Interviewer: The target is a catechol 2,3-dioxygenase-like enzyme of the lactoylglutathione lyase family: MIDHLDHLVLTTADEAACIDFYTRVLGMRLESFGAGRSAFVFGAQKINLHVRGREFEPKAHLPVPGALDLCFIASVPLEDFIRHAEACGQRIIEGPVLRTGAAFRIRSVYLRDPDLNLIEVSERAEA

The starting nanobody is: DVQLQASGGGSVQAGGSLRLSCVASQNLNRFSVLGWYRQVPGSQRERVALIVKDVTLYAGSVEGRFTISRDNAKNSIYLQMNNLKPEDSAVYYCRAYRFRSYWGQGTQVTVSS

Modelled complex:
């Protein structure tokens, strides 16, 4: 019955830092919608943003900042992403390493967002 | 290194308007997120409005009444507050973010019924 994941929700303890990371470092587009709501848009997907203590209802049972472990496929070569992230002051905490993606093998690096969510950024490993 | 100077607060009757200003000591294009926050005693600071490039965000409680804007030539961020309500009374702080937050000193807004 389910075709695909449409979106997920990120709950942040620091809205400005979170926006900075997902827009400047990851290159997503910030969009506003509804009354006071926002999302990060990339490709055909989005991440809706909640601020801890001001979440919109209905919400996750335990919307804990830092609880996410996400993998994104880069639209640029991984080395270009690494160079960009380091120029933005981000620390690569692991990788490049090979991993098994949903559709293919991937080459990944890992970093932390401002809420210490684990963020994996990857490219397809084989041409 | 970065200084923000907020001004424009004051006392006003409900339904009135005020315009807050915040002057930065550096070019606003250096910052990825600019905004206004407010705080009443005993509460956490809450976000009122943000600017991120050409996108603006507002708290639901002020949407349609408040407008955030910037003037890069004057290194200034503004908050136009219309149709003010007593619940808008607070100390208003401007914020600029790049790698860390820089905060203005605050300006008091008092709205009487």
């Amino acid at each position: 019955m389910i075709d695909h994941l449409d979106h997920l929700v990120l709950t942040t303890a620091d809205e400005a830092a979170c926006i900075d990371f997902y827009t400047r470092v990851l290159g997503m587009r910030l969009e506003s919608f509804g009354a006071g709501r926002s999302a990060f848009v990339f490709g055909a997907q989005k991440i809706n943003l909640h601020v801890r203590g001001r979440e919109f209802e209905p919400k996750a049972h335990l919307p804990v900042p830092g609880a996410l472990d996400l993998c994104f496929i880069a639209s640029v070569p991984l080395e270009d992403f690494i160079r960009h992230a380091e120029a933005c002051g981000q620390r690569i905490i692991e990788g490049p390493v090979l991993r098994t993606g949903a559709a293919f093998r991937i080459r990944s690096v890992y970093l932390r967002d401002p809420d210490l969510n684990l963020i994996e950024v990857s490219e397809r490993a084989e041409a | 290194d970065v200084q923000l100077q907020a001004s424009g607060g004051g006392s006003v009757q409900a339904g009135g308007s005020l315009r807050l200003s915040c002057v930065a000591s550096q070019n606003l294009n250096r910052f990825s997120v600019l905004g206004w926050y407010r705080q009443v005693p005993g509460s956490q600071r809450e976000r009122v409005a943000l600017i991120v490039k050409d996108v603006t965000l507002y708290a639901g409680s002020v949407e349609g009444r408040f407008t955030i804007s910037r003037d890069n030539a004057k290194n200034s961020i503004y908050l136009q507050m219309n149709n003010l309500k007593p619940e808008d009374s607070a100390v208003y702080y401007c914020r600029a973010y790049r790698f860390r937050s820089y905060w203005g000193q605050g300006t008091q807004v008092t709205v009487s019924s």

How does it sit?

Designer: Numbering each chain sequentially, its CDR1 and CDR3 meet the target helix around A16, I19 and D20. CDR2 covers the target's strand residues L30, S32 and S38. Binder E46, R47 and R95 form salt bridges with target R54, E15 and D14, respectively. These structures and all the binding effects, however believable, are computed rather than measured.

Interviewer: Take binder R95 in CDR3, paired with target D14. Should R95W go into affinity maturation?

Designer: No, predicted binding falls sharply, and no reliable pose emerges. Tryptophan probably costs the salt bridge while adding awkward bulk.

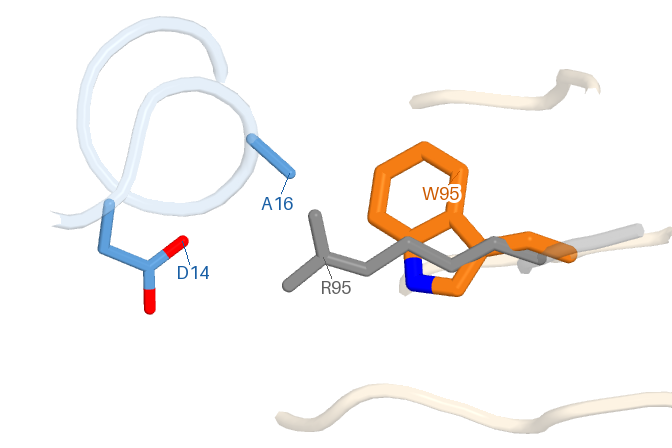
R95W near target D14 and A16, with the old side chain gray, the new one orange and target residues blue. Dashes in these pictures mark polar contacts in a single prediction; the text goes by what most predictions agree on, which may be fewer bonds.

Interviewer: Binder L57 rests on target L30, S32 and S38. Any benefit from L57E?

Designer: None, it's a major predicted liability. The model cannot place this candidate confidently, perhaps because a charge suits the greasy L30 surface poorly.

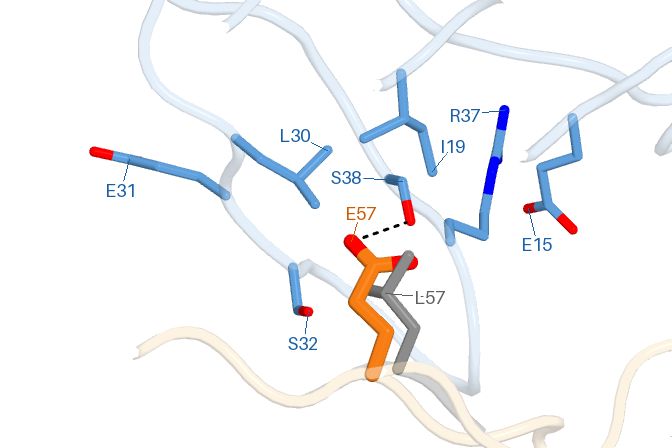
L57E with target residues including L30, S32 and S38.

Interviewer: Binder Y58 only grazes target G36. Could Y58F boost affinity?

Designer: No, predicted binding stays about level. Phenylalanine grazes G36 too, so the hydroxyl seems dispensable.

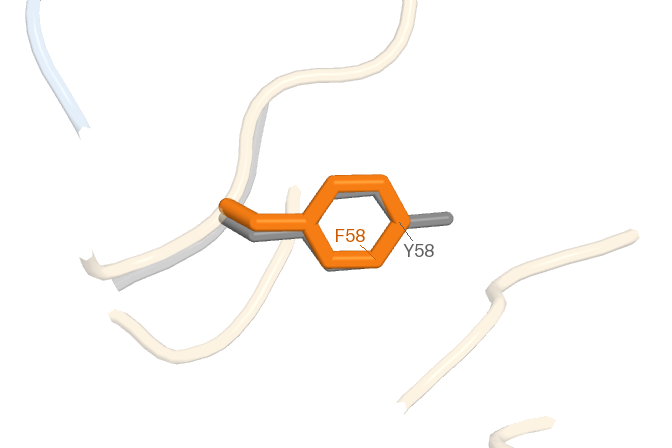
Y58F, with no target residue close enough to draw.

Interviewer: The binder's S32 lies against target D20 and hydrogen-bonds to it. Does S32K bring stronger binding than the best design so far?

Designer: No, modelled binding weakens greatly. Lysine still touches D20 but bonds to target T23 instead, and binder L57 leaves target L30. Lysine is probably too long for this spot, despite its complementary charge.

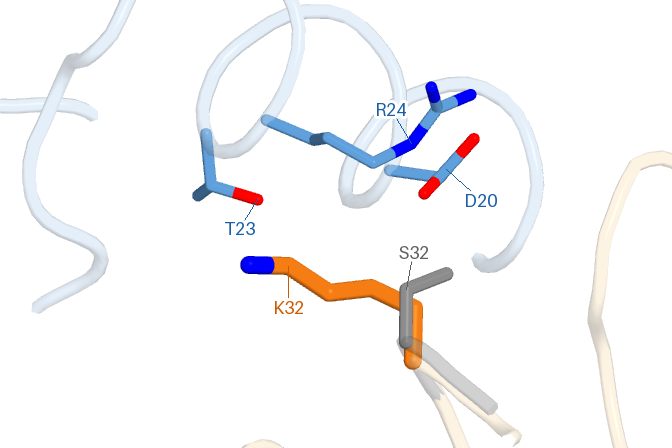
S32K with target D20, T23 and R24.

Interviewer: Binder L50 leans on target E15. Would L50P leave binding unaffected?

Designer: No, it is predicted to drop. The pose shifts, bringing proline onto target A16 and binder R47 near the like-charged target R54. Binder V33 and V52 lose target I19 and L30, respectively. Proline may distort the start of CDR2.

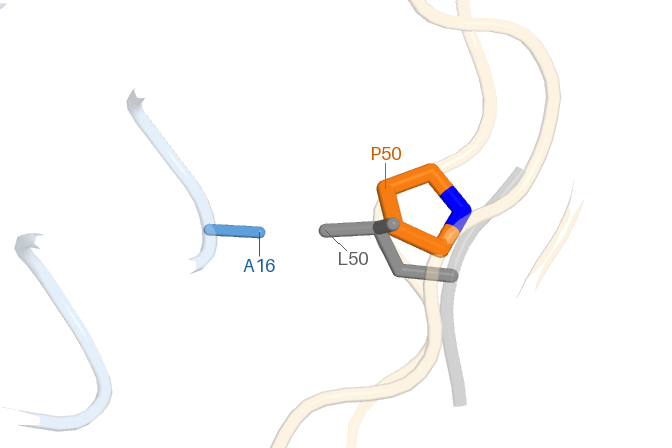
L50P near target A16, with the old binder laid onto the new pose.

Interviewer: Binder V33 in CDR1 nestles against target A16 and I19. Should V33W go forward?

Designer: No, it is expected to undermine binding badly, and the prediction settles on no dependable pose. There is probably no room for so large a ring against the helix.

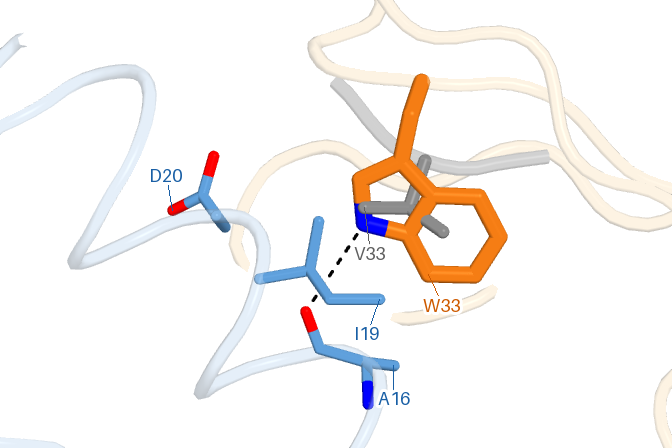
V33W with target A16, I19 and D20.

Interviewer: Back at binder Y58, which skims target G36, is there any benefit from Y58N?

Designer: No predicted benefit, no harm. Asparagine keeps that faint touch, suggesting the ring matters little either.

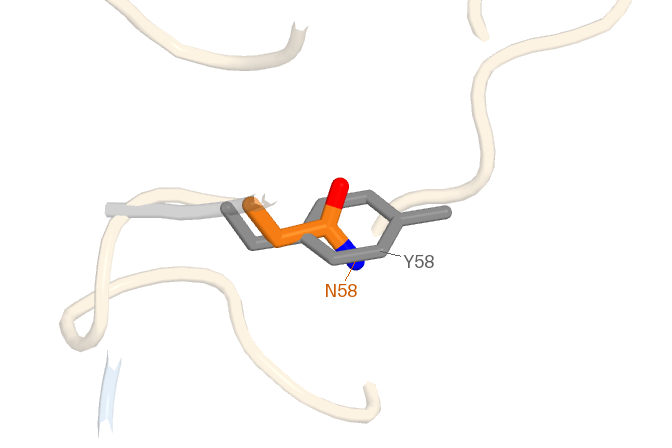
Y58N, with no target residue within drawing range.

Interviewer: Binder F99 in CDR3 brushes target R24 and C88. Could F99Y raise affinity?

Designer: No, it is expected to stay about the same. Tyrosine also brushes target A87, but these contacts are probably too light to matter.

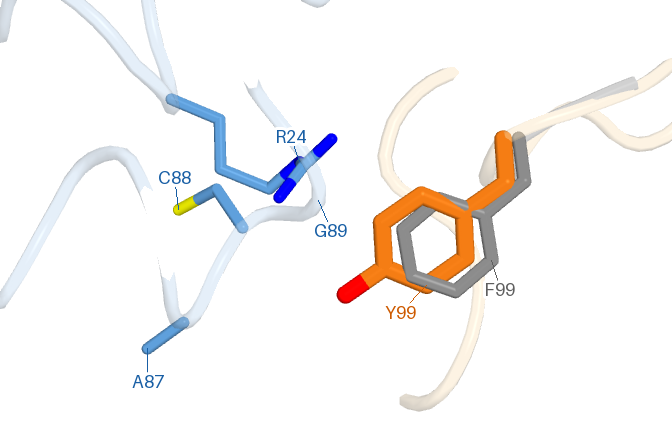
F99Y with target R24, A87, C88 and G89.

Interviewer: Binder S101 in CDR3 has no lasting target contact. Does S101G strengthen binding?

Designer: Yes, stronger binding is predicted, making this the best design so far. Glycine has no lasting contact either, so the contacts don't explain the gain. It might let the loop settle more comfortably.

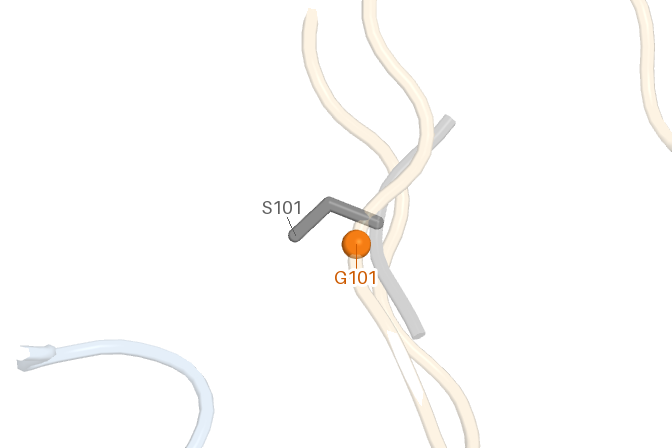
S101G, with no target residue near enough to show.

Interviewer: With S101G carried forward, consider binder L57 again, over target L30, S32 and S38. Would L57D leave binding unchanged?

Designer: No, predicted binding plunges, with no trustworthy pose. As with glutamate, the likely problem is a carboxylate where a hydrophobic side chain belongs.

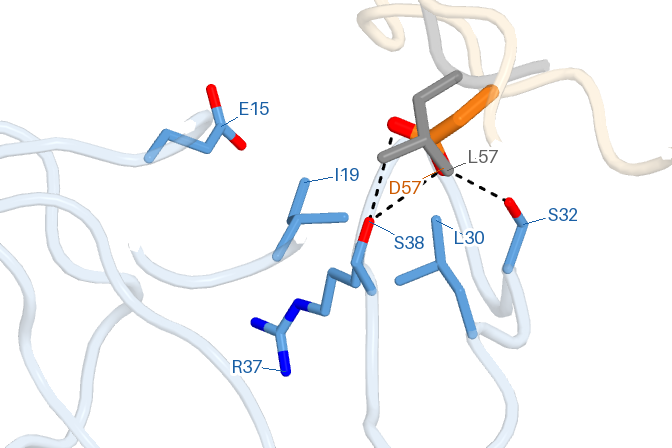
L57D with target residues including L30, S32 and S38.

Interviewer: Should V33T be taken up, at the binder valine touching target A16 and I19?

Designer: No, computed binding is much weaker and the pose uncertain. Threonine nearly matches valine's shape, so this spot seems to need a nonpolar group as well as the right size.

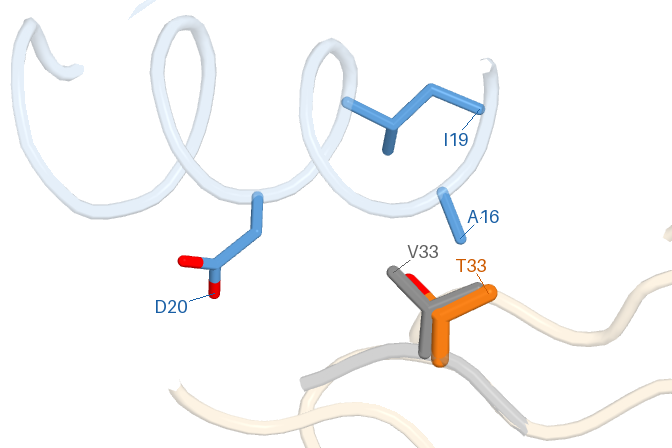
V33T with target A16, I19 and D20.

Interviewer: Any benefit from V33N, against that same pair?

Designer: None, it's a severe liability in the model. Asparagine touches target A16 and hydrogen-bonds to its backbone, but loses I19. The bond apparently cannot repay the lost hydrophobic contact.

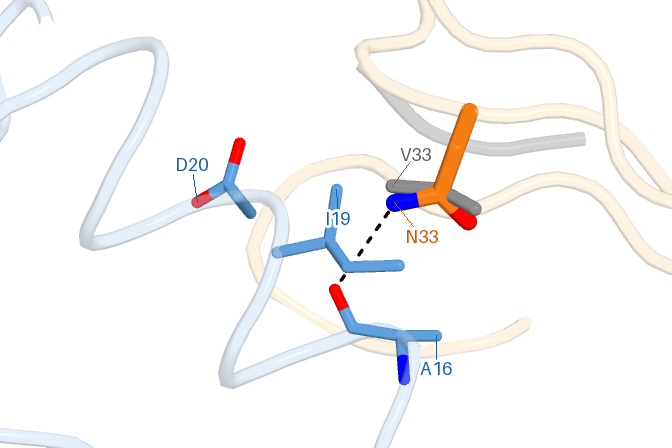
V33N with target A16, I19 and D20.

Interviewer: Binder L50 sits against the acidic target E15. Could L50R boost affinity?

Designer: No, predicted binding drops a great deal, and no convincing pose is found. A nearby acid doesn't guarantee a salt bridge, and leucine's compact nonpolar shape may matter more.

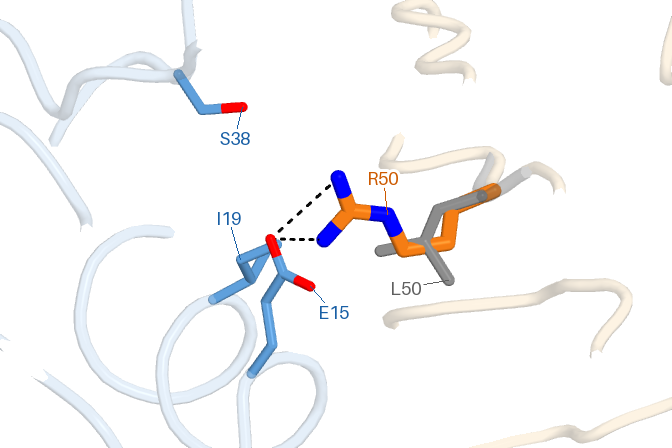
L50R with target E15, I19 and S38.

Interviewer: Does L57A, trimming the binder leucine on target L30, S32 and S38, give stronger binding?

Designer: No, predicted binding weakens, though less than with the acids. Alanine loses L30 and hardly reaches the serines, while binder T56 gains a backbone hydrogen bond to target S32. Leucine's bulk seems useful here.

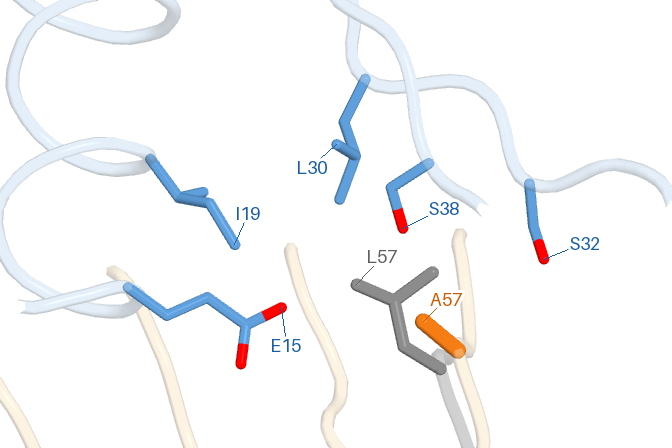
L57A with target residues including L30, S32 and S38.

Interviewer: Binder Y97 spans target A16, A17 and D20. Is it true that Y97N would leave binding unaffected?

Designer: Yes, essentially, by prediction. Asparagine keeps only A16, but binder V33 now reaches target D20 and binder R47 bonds to the target's G36 backbone, which may compensate. The tyrosine stays.

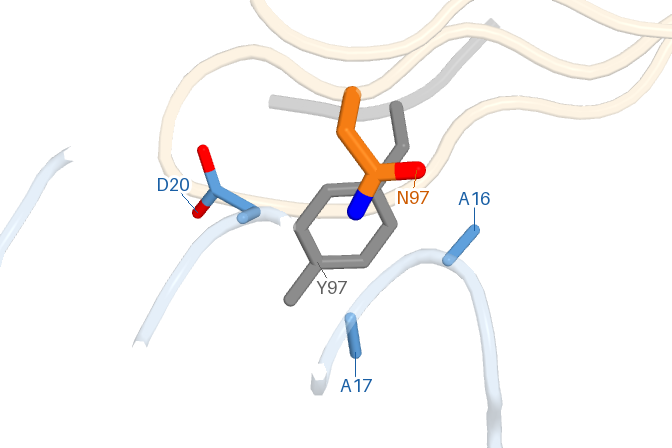
Y97N with target A16, A17 and D20.

Interviewer: Binder T56 in CDR2 just skims the target's S32. Should T56L go into the maturation round?

Designer: Yes, it boosts predicted binding and joins S101G in the best design so far. Leucine still only skims that serine. Binder Q44 gains a backbone hydrogen bond to target R54, and binder R47 bonds to the target's G36 backbone, while binder S32, L50 and L57 each lose some packing. The benefit may be indirect, through a small resettling.

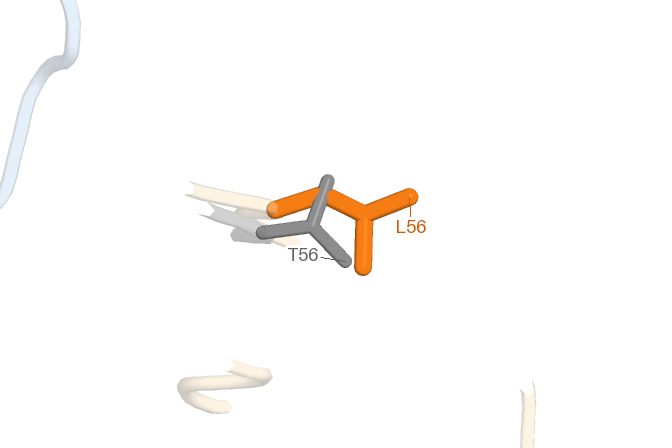
T56L, with no target residue close enough to draw.

Interviewer: The binder's S32 now has just its hydrogen bond to target D20. Any benefit from S32T?

Designer: Yes, a predicted benefit, so it is kept too. Threonine holds the bond and packs against D20, plausibly through its extra methyl. Binder F99 gains a backbone bond to D20 and gives way to binder R98 at target R24. Binder L57 reaches target G36, while Q44 loses its bond to target R54.

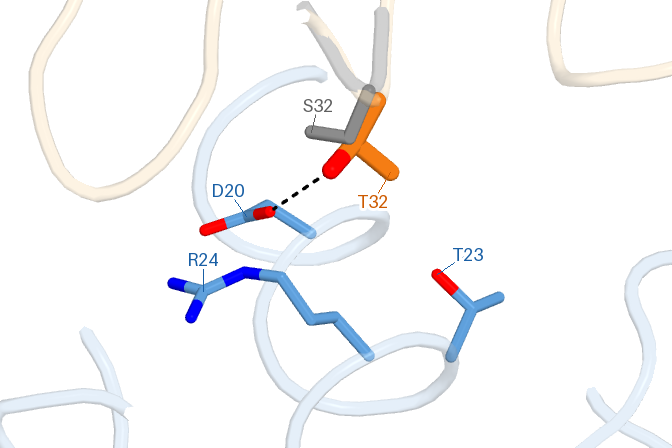
S32T with target D20, T23 and R24.

Interviewer: In this design, binder L50 rests on target E15. Could L50K improve affinity?

Designer: No, computed binding falls steeply, without a reliable pose. As with arginine, a long charged chain seems a poor substitute for leucine.

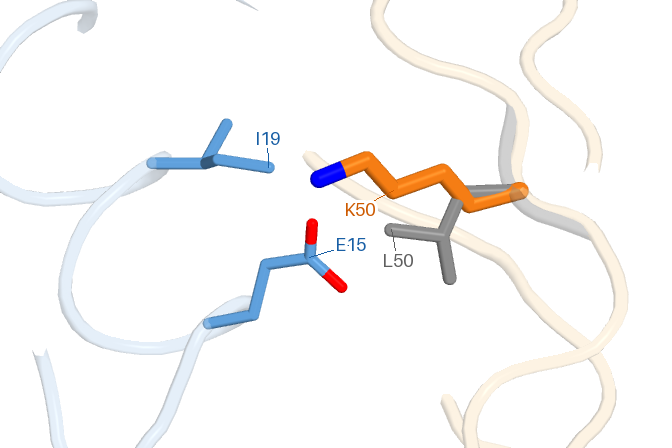
L50K near target E15 and I19, with the variant laid onto the earlier design's pose.

Interviewer: Which design comes out best overall?

Designer: S32T/T56L/S101G, with a confidently modelled interface and much stronger predicted binding than the start: DVQLQASGGGSVQAGGSLRLSCVASQNLNRFTVLGWYRQVPGSQRERVALIVKDVLLYAGSVEGRFTISRDNAKNSIYLQMNNLKPEDSAVYYCRAYRFRGYWGQGTQVTVSS

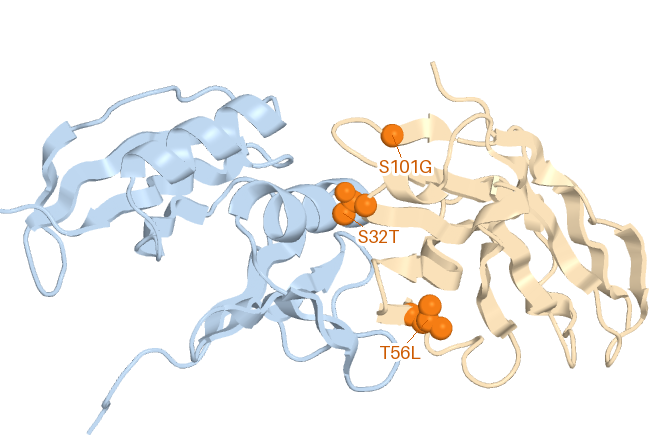
The final complex, target pale blue and binder pale orange, with side chains that differ from the start as orange spheres.

Interviewer: So what does this target want from a binder?

Designer: The predictions favor a snug nonpolar core: binder V33 against target A16 and I19, L50 against target E15, and L57 over the strand around target S38. Binder V52 and V55 cover target L30, though no mutation probes them.

At the edges, they favor a small hydroxyl side chain at binder 32, preferably threonine, for target D20, and keeping binder R95 for target D14. The salt bridges from binder E46 and R47 persist but are untested. Leucine at binder 56 and glycine at 101 help with little or no direct contact, while 58, 97 and 99 tolerate the mutations tried.

They disfavor charge at binder 50 or 57, proline at 50, alanine at 57, bulk or polarity at 33, lysine at 32 and tryptophan at 95. On this surface, fit appears to count for more than adding a positive charge beside an acid.